# Editing an antibody against a Cro/C1-type DNA-binding protein

The target is a Cro/C1-type helix-turn-helix DNA-binding protein from Flavobacteriales, possibly a single domain of it.

Target sequence: MDKLSKSICSYIAQNWIEESKSQRSFALDHAIDEKTVRRIKSDPDYIISLVTLKKICDARNIRLSEFLELLGY

Starting antibody Fv, each chain numbered sequentially: VH: EVQLQQSGPELVQPGASVKISCKTSGYSFSSIYLHWVKQSHGKSLEWIGGIISSSDKTSYKQSFKDKATLTVDKSSSTAYMELNSLTSEDSAVYYCATGRFEYWGQGTLVTVSA VL: DILLTQSPAILSVSPGERVSFSCRASQSVGDMLHWFQQRINGSPRLLIEYADLLASGIPSRFSGSGSGTDFTLTINSVESEDIADYYCQQSSKGTITFGSGTKLEIK

Computed backbone of the complex, before any changes:
Amino acid sequence: MDKLSKSICSYIAQNWIEESKSQRSFALDHAIDEKTVRRIKSDPDYIISLVTLKKICDARNIRLSEFLELLGY
Amino acid sequence: EVQLQQSGPELVQPGASVKISCKTSGYSFSSIYLHWVKQSHGKSLEWIGGIISSSDKTSYKQSFKDKATLTVDKSSSTAYMELNSLTSEDSAVYYCATGRFEYWGQGTLVTVSA
Amino acid sequence: DILLTQSPAILSVSPGERVSFSCRASQSVGDMLHWFQQRINGSPRLLIEYADLLASGIPSRFSGSGSGTDFTLTINSVESEDIADYYCQQSSKGTITFGSGTKLEIK
């Protein structure tokens, strides 16, 4: 449980948020709010919701199932 | 009970090709993203690439793009790595591992000699 | 390309001693740094995920710390079964790199 959320948030932060121009631009590009982007990046206790994850995956043109397989789930 | 069973050791001639298999079982985790890793004798580990079984999408380390080909047979839950144009530099133990590296095959020794 | 430099190449300690392994990345990997153990004739074994999360079944004498570029694996009381090679691995930026390894010897 904790490892799954950690895997998801660490991947998004390091590989996708890090490469964006800003947290605001990432939020707009992925149809989520900026507070959620900050939590993914900086809140070690944040547990991402399935709806939020799907929005991010949709914006990245990756199926949710493929993303989870990429993370080893 | 997740297990990765690799094919046995290979002794091959320079210039030949070899195809190594990695059969997965204990599928309660459903992870088919598999990595392949090279370890030359007594040396460090080197990532070759990985494959997502659901889409056959592959990722390779640049130095292995022309050396290795990764495939999956979903019906047998088996992943394959083919190494072409073998030289002595390809002599190593090759491992398959699951997407989080929590389970590893036993390794396949490939020896390239005349 | 992210280079992982492990130091020292060999650690020699007595049973019960505390030992620390160093891994330095050539650029930030965030917390996407993992540690592996490999005993002689064995396959690698996952010890630590994401810098400091203990893998399932790993004894609590193992711990990890660090973020960004500087990471440490610690065994707080070395046991004879810990004789092995230890590798760090990064999984940042869609690539995977292993360090050169540190050999642990028990005197």

Every structure and binding effect described here is computed, not measured.

## 1. What happens with arginine in place of heavy Lys57 and threonine in place of light Ser92?

In the starting design, the first template, Lys57 has no steady target contact and Ser92 hydrogen-bonds to the target's Gln14. Computed binding is essentially unchanged, so the template stays. Arg57 forms a salt bridge with target Glu66, and Thr92 bonds to the Gln14 backbone, but light Lys93 loses its bond to that backbone. Gain and loss may cancel.

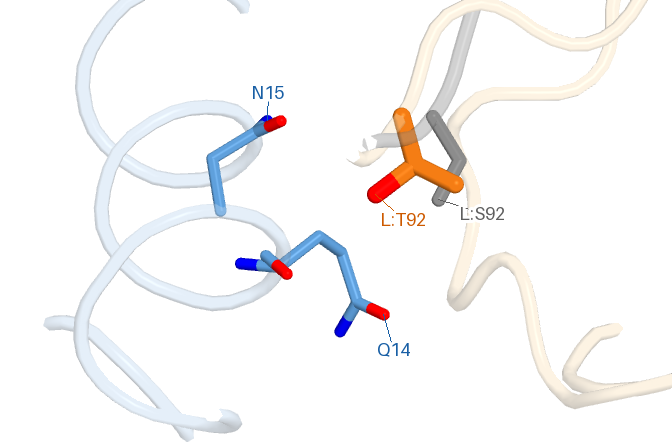
Threonine in place of light Ser92 near Gln14 and Asn15, with the old side chain gray, the new orange and target residues blue. Dashes in these pictures mark polar contacts in a single prediction; a bond that most other predictions lack is treated as absent in the text.

## 2. How do glutamine, histidine and glutamine fare in place of light Ser28, Val29 and Leu54?

The first two graze target Gln14, while Leu54's backbone hydrogen-bonds to target Lys3. The mutant is predicted to bind far worse and is dropped. It has no reliable modelled pose, so contacts cannot explain the loss.

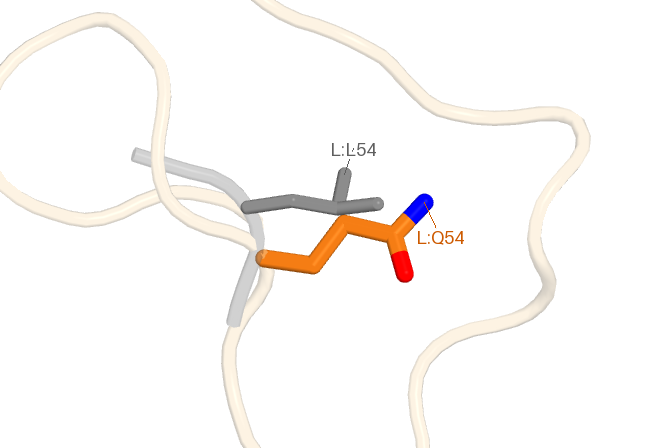
Glutamine in place of light Leu54, with no target residue close enough to draw.

## 3. What about isoleucine in place of light Leu53, with threonine in place of light Ser92?

Leu53 rests against target Lys6, and Ser92 bonds to Gln14. Computed binding goes down sharply, and the template is retained. No dependable pose emerges. Both edits add branching next to the backbone, which may be awkward in combination.

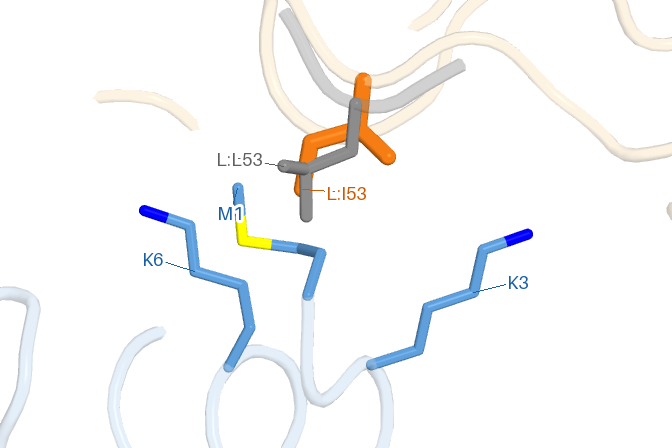
Isoleucine in place of light Leu53, near target Met1, Lys3 and Lys6.

## 4. What follows from asparagine in place of light Asp31, Tyr50 and Lys93, plus glutamate in place of light Leu54?

Asp31 pairs with target Lys6 and bonds to Ser10, while Tyr50 lies against target Lys6, Ser7 and Ser10. Lys93 bonds to target Gln14 and Asn15, and Leu54 to Lys3. The set is predicted to be severely damaging and is discarded. Its pose is uncertain, though losing Tyr50's broad ring is one plausible cost.

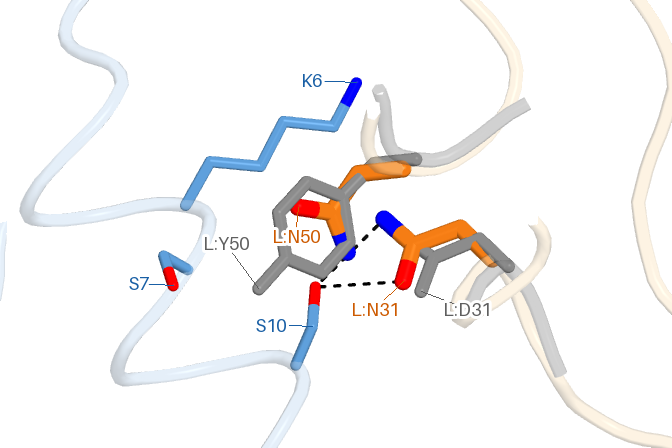
Asparagine in place of light Tyr50 and Asp31, beside target Lys6, Ser7 and Ser10.

## 5. How does the antibody respond to arginine in place of heavy Lys57 and tyrosine in place of light Asp31?

Lys57 lacks a steady partner, whereas Asp31 engages target Lys6 and Ser10. The mutant is predicted to bind more tightly and becomes the template. Tyr31 packs against target Lys6 and Pro44, and light Asp52 takes over the Lys6 salt bridge. Light Tyr50 trades a bond to target Ser7 for one to Lys6, and Arg57 makes no steady contact. The ring probably suits the nonpolar parts of lysine and proline, though neither edit is tested alone.

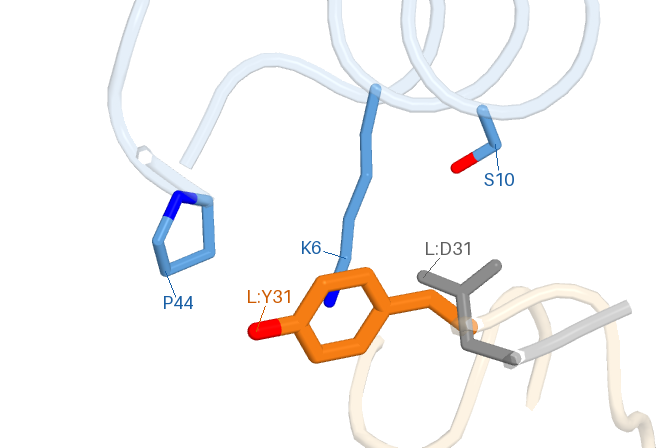
Tyrosine in place of light Asp31, with target Lys6, Ser10 and Pro44.

## 6. What comes of asparagine and valine in place of heavy Ser31 and Ile52, with histidine in place of light Lys93?

Ser31 brushes target Glu69 and Tyr73, Ile52 leans on Glu69, and Lys93 bonds to Gln14 and Asn15. Computed binding falls steeply, so the template stands. The mutant cannot be placed with confidence, although the shorter valine may cover Glu69 less well.

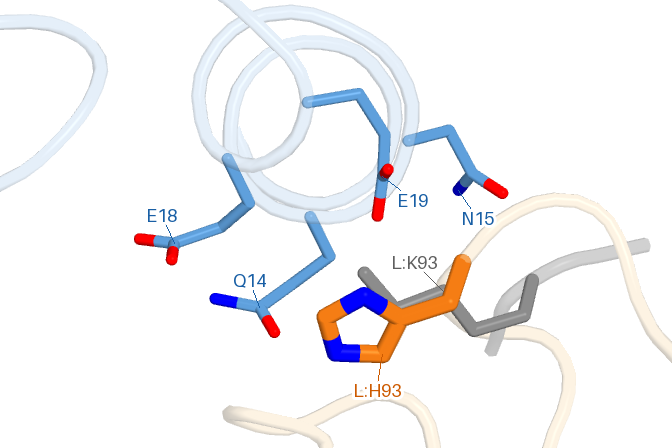
Histidine in place of light Lys93, near target Gln14, Asn15, Glu18 and Glu19.

## 7. What is the effect of leucine in place of heavy Tyr33 and glutamate in place of light Ser92?

Tyr33 sits against target Leu70, and Ser92 bonds to Gln14. The pair is computed to be highly unfavorable and is set aside. No trustworthy pose results. Leucine may not reproduce the ring's fit, or glutamate may be too long for a serine's spot.

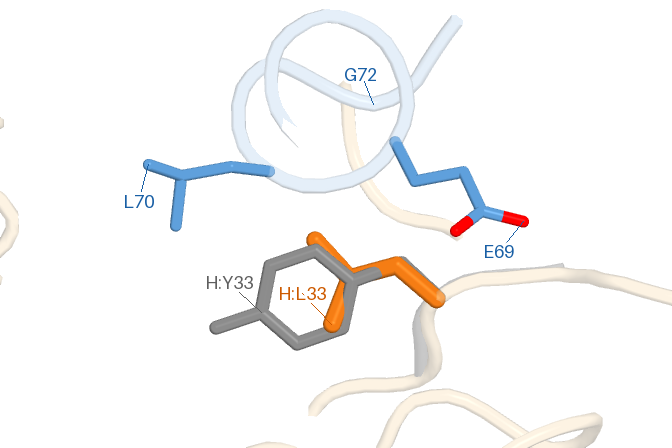
Leucine in place of heavy Tyr33, overlaid on the template's pose near target Glu69, Leu70 and Gly72.

## 8. Where do arginine, leucine and aspartate in place of light Asp52, Ala55 and Ser92 lead?

Asp52 pairs with target Lys6, Ala55 skims Lys3, and Ser92 bonds to Gln14. This mutant is predicted to bind much more weakly and is not kept. Its pose is unresolved, but swapping an acid for arginine would be expected to repel Lys6.

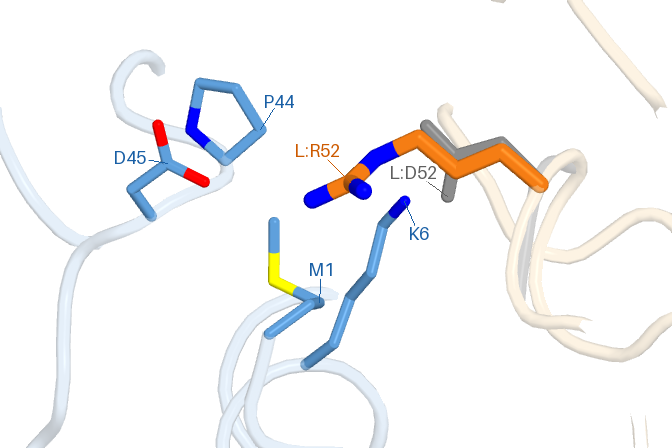
Arginine in place of light Asp52, overlaid on the template's pose near target Met1, Lys6, Pro44 and Asp45.

## 9. What happens with methionine in place of heavy Ile52, and isoleucine and tyrosine in place of light Leu53 and Ser91?

Ile52 touches target Glu69, Leu53 touches Met1, Lys3 and Lys6, and Ser91 has no steady partner. Computed binding goes up, making this the template. Met52 spans target Glu66, Glu69 and Leu70, while Ile53 keeps only Lys3. Tyr91 packs against target Tyr11 and Asn15, bonding to the latter through its backbone.

Heavy Ser53 and Ser54 gain backbone bonds to target Glu69, and heavy Arg57 bonds to Asn61's backbone, while light Leu54 and Lys93 each lose a bond. Wider coverage of the target's helices is the likely benefit.

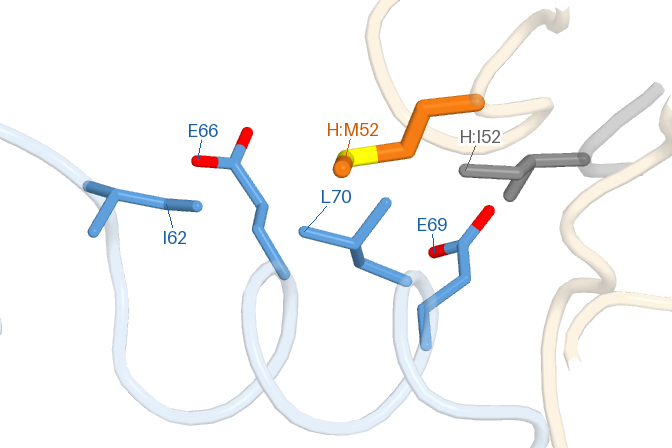
Methionine in place of heavy Ile52, with target Ile62, Glu66, Glu69 and Leu70.

## 10. How do aspartate in place of light Glu49 and threonine in place of light Ser92 fare?

Glu49, a framework residue, pairs with target Lys3, and Ser92 bonds to Gln14. Predicted binding is far worse, and the template holds. Asp49 keeps the salt bridge and Thr92 bonds to Gln14's backbone, but bonds from heavy Arg57 to target Asn61 and light Ser28 to Gln14 disappear. A small shift of the interface may be involved, though the contacts hardly explain so large a drop.

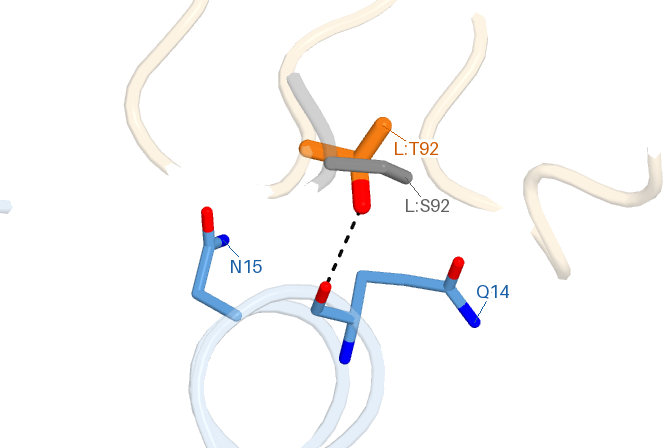
Threonine in place of light Ser92, beside target Gln14 and Asn15.

## 11. What about asparagine in place of heavy Glu102, with histidine, tryptophan and lysine in place of light Tyr31, Glu49 and Tyr50?

Glu102 grazes target Gly72, Glu49 pairs with Lys3, and the tyrosines together cover Lys6, Ser7, Ser10 and Pro44. The edits are predicted to be very damaging and are abandoned. No convincing pose is found. Removing an acid and adding a lysine probably clashes with this positively charged stretch of target.

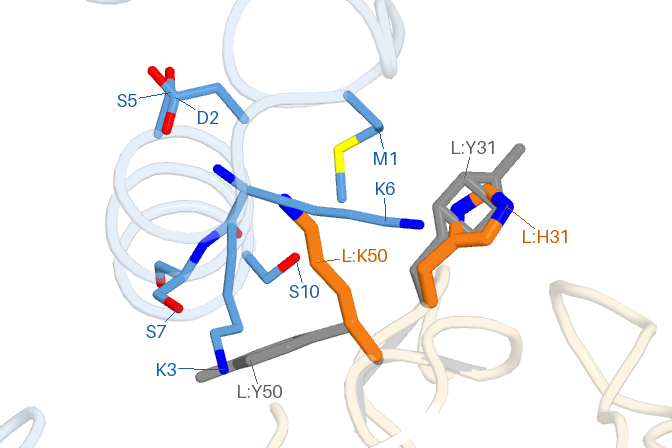
Lysine and histidine in place of light Tyr50 and Tyr31, overlaid on the template's pose near target Lys3, Lys6, Ser7 and Ser10.

## 12. What follows from histidine, glutamate and histidine in place of heavy Ser54, Ser55 and Arg100?

Ser54 bonds to target Glu69, and Ser55 brushes Glu66. Arg100 lies against target Leu71, Gly72 and Tyr73, close to the like-charged Lys3. Computed binding goes down heavily, leaving the template unchanged. His54 and Glu55 engage target Arg63, but Glu55 also sits near the negative Glu66, and His100 makes only glancing contact. Surrendering Ser54's bonds to Glu69, along with several elsewhere, likely outweighs the new salt bridge.

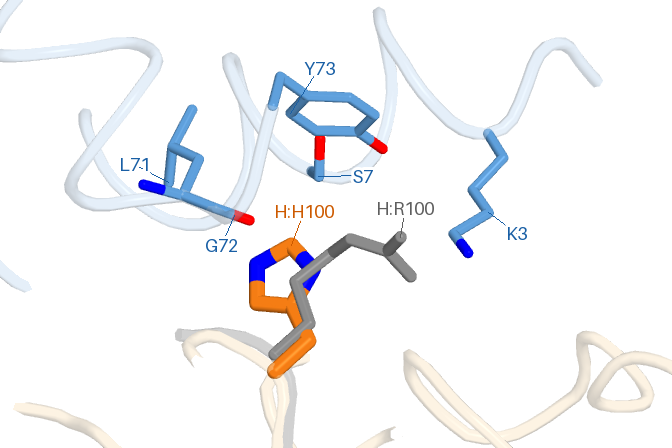
Histidine in place of heavy Arg100, near target Lys3, Leu71, Gly72 and Tyr73.

## 13. What comes of serine, methionine and leucine in place of heavy Phe29, Arg100 and Phe101, plus isoleucine in place of light Thr95?

Only Arg100 has steady contacts, lying against target Leu71, Gly72 and Tyr73 near Lys3. The combination is predicted to be advantageous and becomes the template. Met100 packs on target Leu71, Ile95 skims Asn15, and Ser29 and Leu101 make no steady contact. Heavy Tyr27 gains a bond to target Gly72, while heavy Met52 leaves Leu70 and light Tyr50 loses a bond to Ser7. Methionine plausibly removes repulsion while preserving nonpolar packing, but the other edits may contribute.

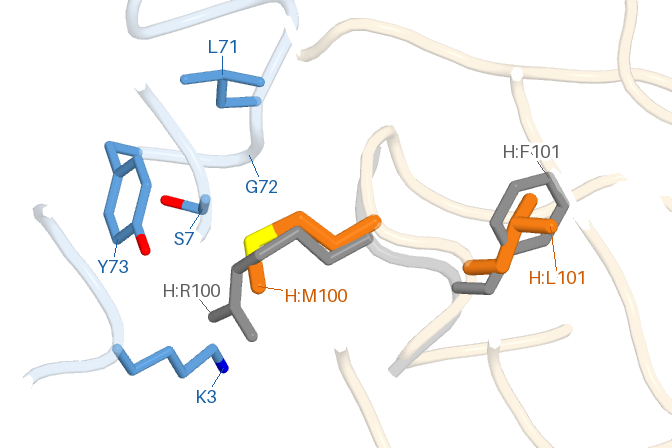
Methionine and leucine in place of heavy Arg100 and Phe101, near target Lys3, Leu71, Gly72 and Tyr73.

## 14. What is the effect of aspartate in place of heavy Ser53 and lysine in place of light Tyr31?

Ser53 bonds to target Glu69, and Tyr31 covers Lys6 and Pro44. The mutant is predicted to bind far more weakly and is passed over. Its placement is uncertain, but each edit would set a charge beside a like one on the target.

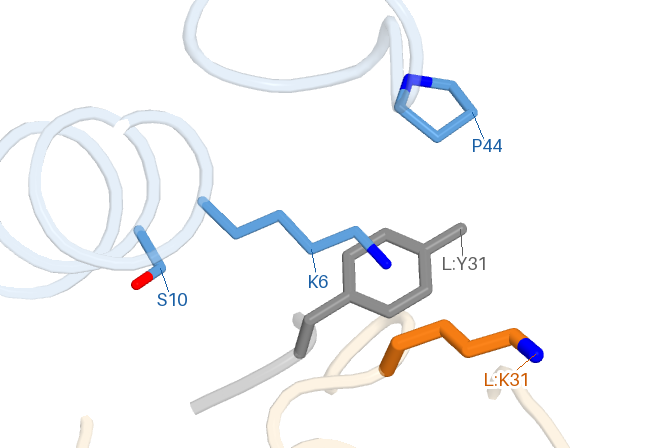
Lysine in place of light Tyr31, with target Lys6, Ser10 and Pro44.

## 15. Where do leucine, glycine and serine in place of heavy Tyr33, Ser53 and Gly99 lead, with aspartate in place of light Gly30?

Tyr33 rests on target Glu69 and Leu70, and Ser53 bonds to Glu69. Gly99 and Gly30 graze target Leu70 and Gln14, respectively. The set is computed to be strongly unfavorable, so the template remains. No reliable pose forms. Leu33 again accompanies a large loss, suggesting that the ring matters without proving it.

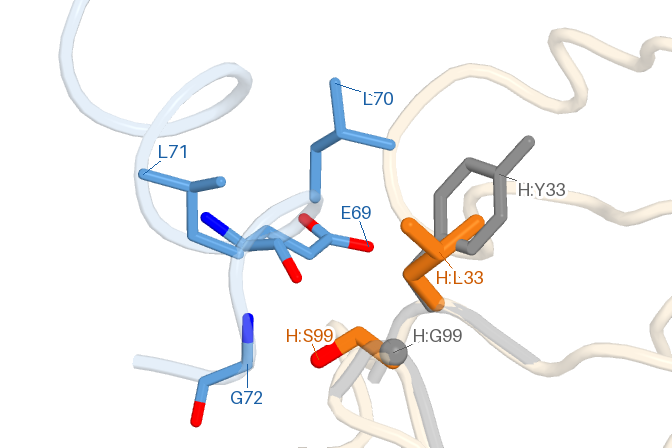
Leucine and serine in place of heavy Tyr33 and Gly99, overlaid on the template's pose near target Glu69, Leu70, Leu71 and Gly72.

## 16. How does the antibody respond to tyrosine in place of heavy Glu102, with asparagine and leucine in place of light Tyr31 and Met32?

Glu102 has no steady partner, Tyr31 covers target Lys6 and Pro44, and Met32 touches Ser10, Tyr11 and Gln14. The mutant is predicted to bind worse and is not adopted. Tyr102 only brushes target Lys3. Asn31 bonds to target Ser10 but gives up the ring's packing, and Leu32 misses Tyr11. Reduced nonpolar contact is the probable cost.

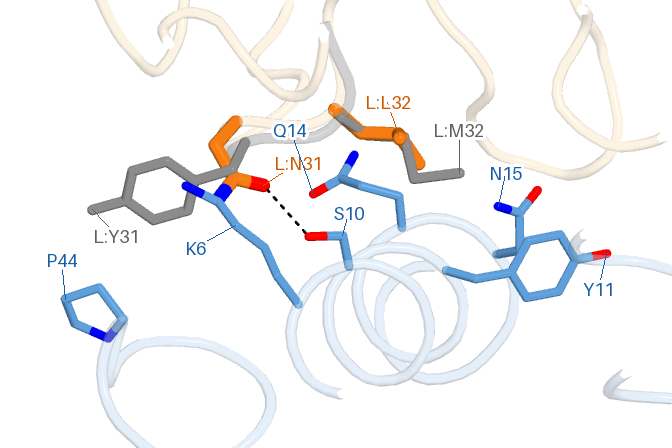
Leucine and asparagine in place of light Met32 and Tyr31, near target Lys6, Ser10, Tyr11, Gln14 and Pro44.

## 17. What happens with phenylalanine in place of light Leu33 and aspartate in place of light Glu49?

Leu33 has no steady target contact, while Glu49 packs and pairs with target Lys3. The mutant is predicted to bind better and becomes the template. Asp49 retains the salt bridge, Phe33 has no steady partner, and light Tyr50 slips off target Ser10. These contacts do not explain the gain, though Phe33 might support its loop. Asp49's presence here casts suspicion on Thr92 in mutant 10, although that edit appears tolerated in mutant 1.

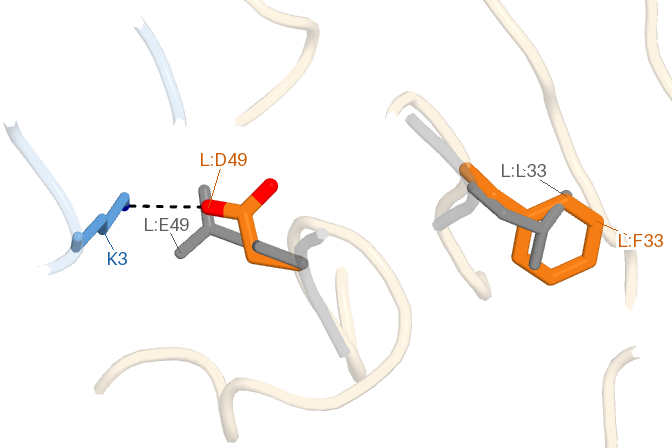
Aspartate and phenylalanine in place of light Glu49 and Leu33, with target Lys3.

## What does this target want from a binder?

Mutant 17 is the best overall, combining the edits of mutants 5, 9, 13 and 17. It is predicted to bind far better than the start, with a confidently modelled interface.

Final sequence: VH: EVQLQQSGPELVQPGASVKISCKTSGYSSSSIYLHWVKQSHGKSLEWIGGIMSSSDRTSYKQSFKDKATLTVDKSSSTAYMELNSLTSEDSAVYYCATGMLEYWGQGTLVTVSA VL: DILLTQSPAILSVSPGERVSFSCRASQSVGYMFHWFQQRINGSPRLLIDYADILASGIPSRFSGSGSGTDFTLTINSVESEDIADYYCQQYSKGIITFGSGTKLEIK

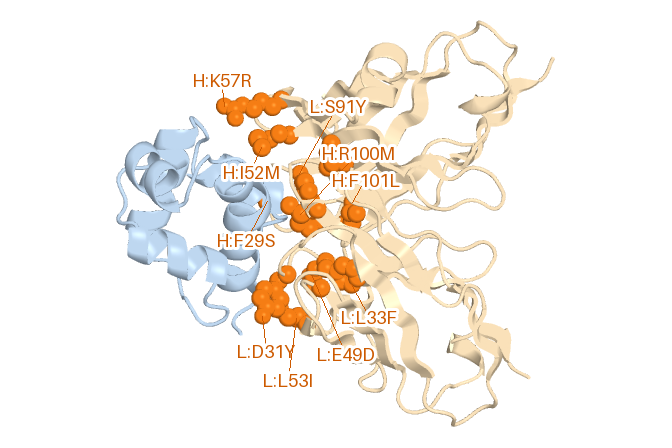
The final complex, with the target pale blue, the antibody pale orange and side chains that differ from the start as orange spheres.

On the light chain, the predictions favor acids at 49 and 52 facing target Lys3 and Lys6, and tyrosines at 31 and 50 flanking Lys6. Met32 and Tyr91 cover target Tyr11, while Ser92 and the neighboring backbone hydrogen-bond to Gln14 and Asn15.

On the heavy chain, they favor Tyr33 and a long, uncharged Met100 against target Leu70 and Leu71, with Met52 across Glu66 and Glu69. Small hydroxyl side chains at 53 and 54 bond to Glu69, and Arg57 pairs with Glu66.

The predictions argue against positive charges near target Lys3 and Lys6, acids near Glu66 and Glu69, losing the interface tyrosines, and replacing light Ser92. Because every mutant combines edits, each single-position preference remains an inference.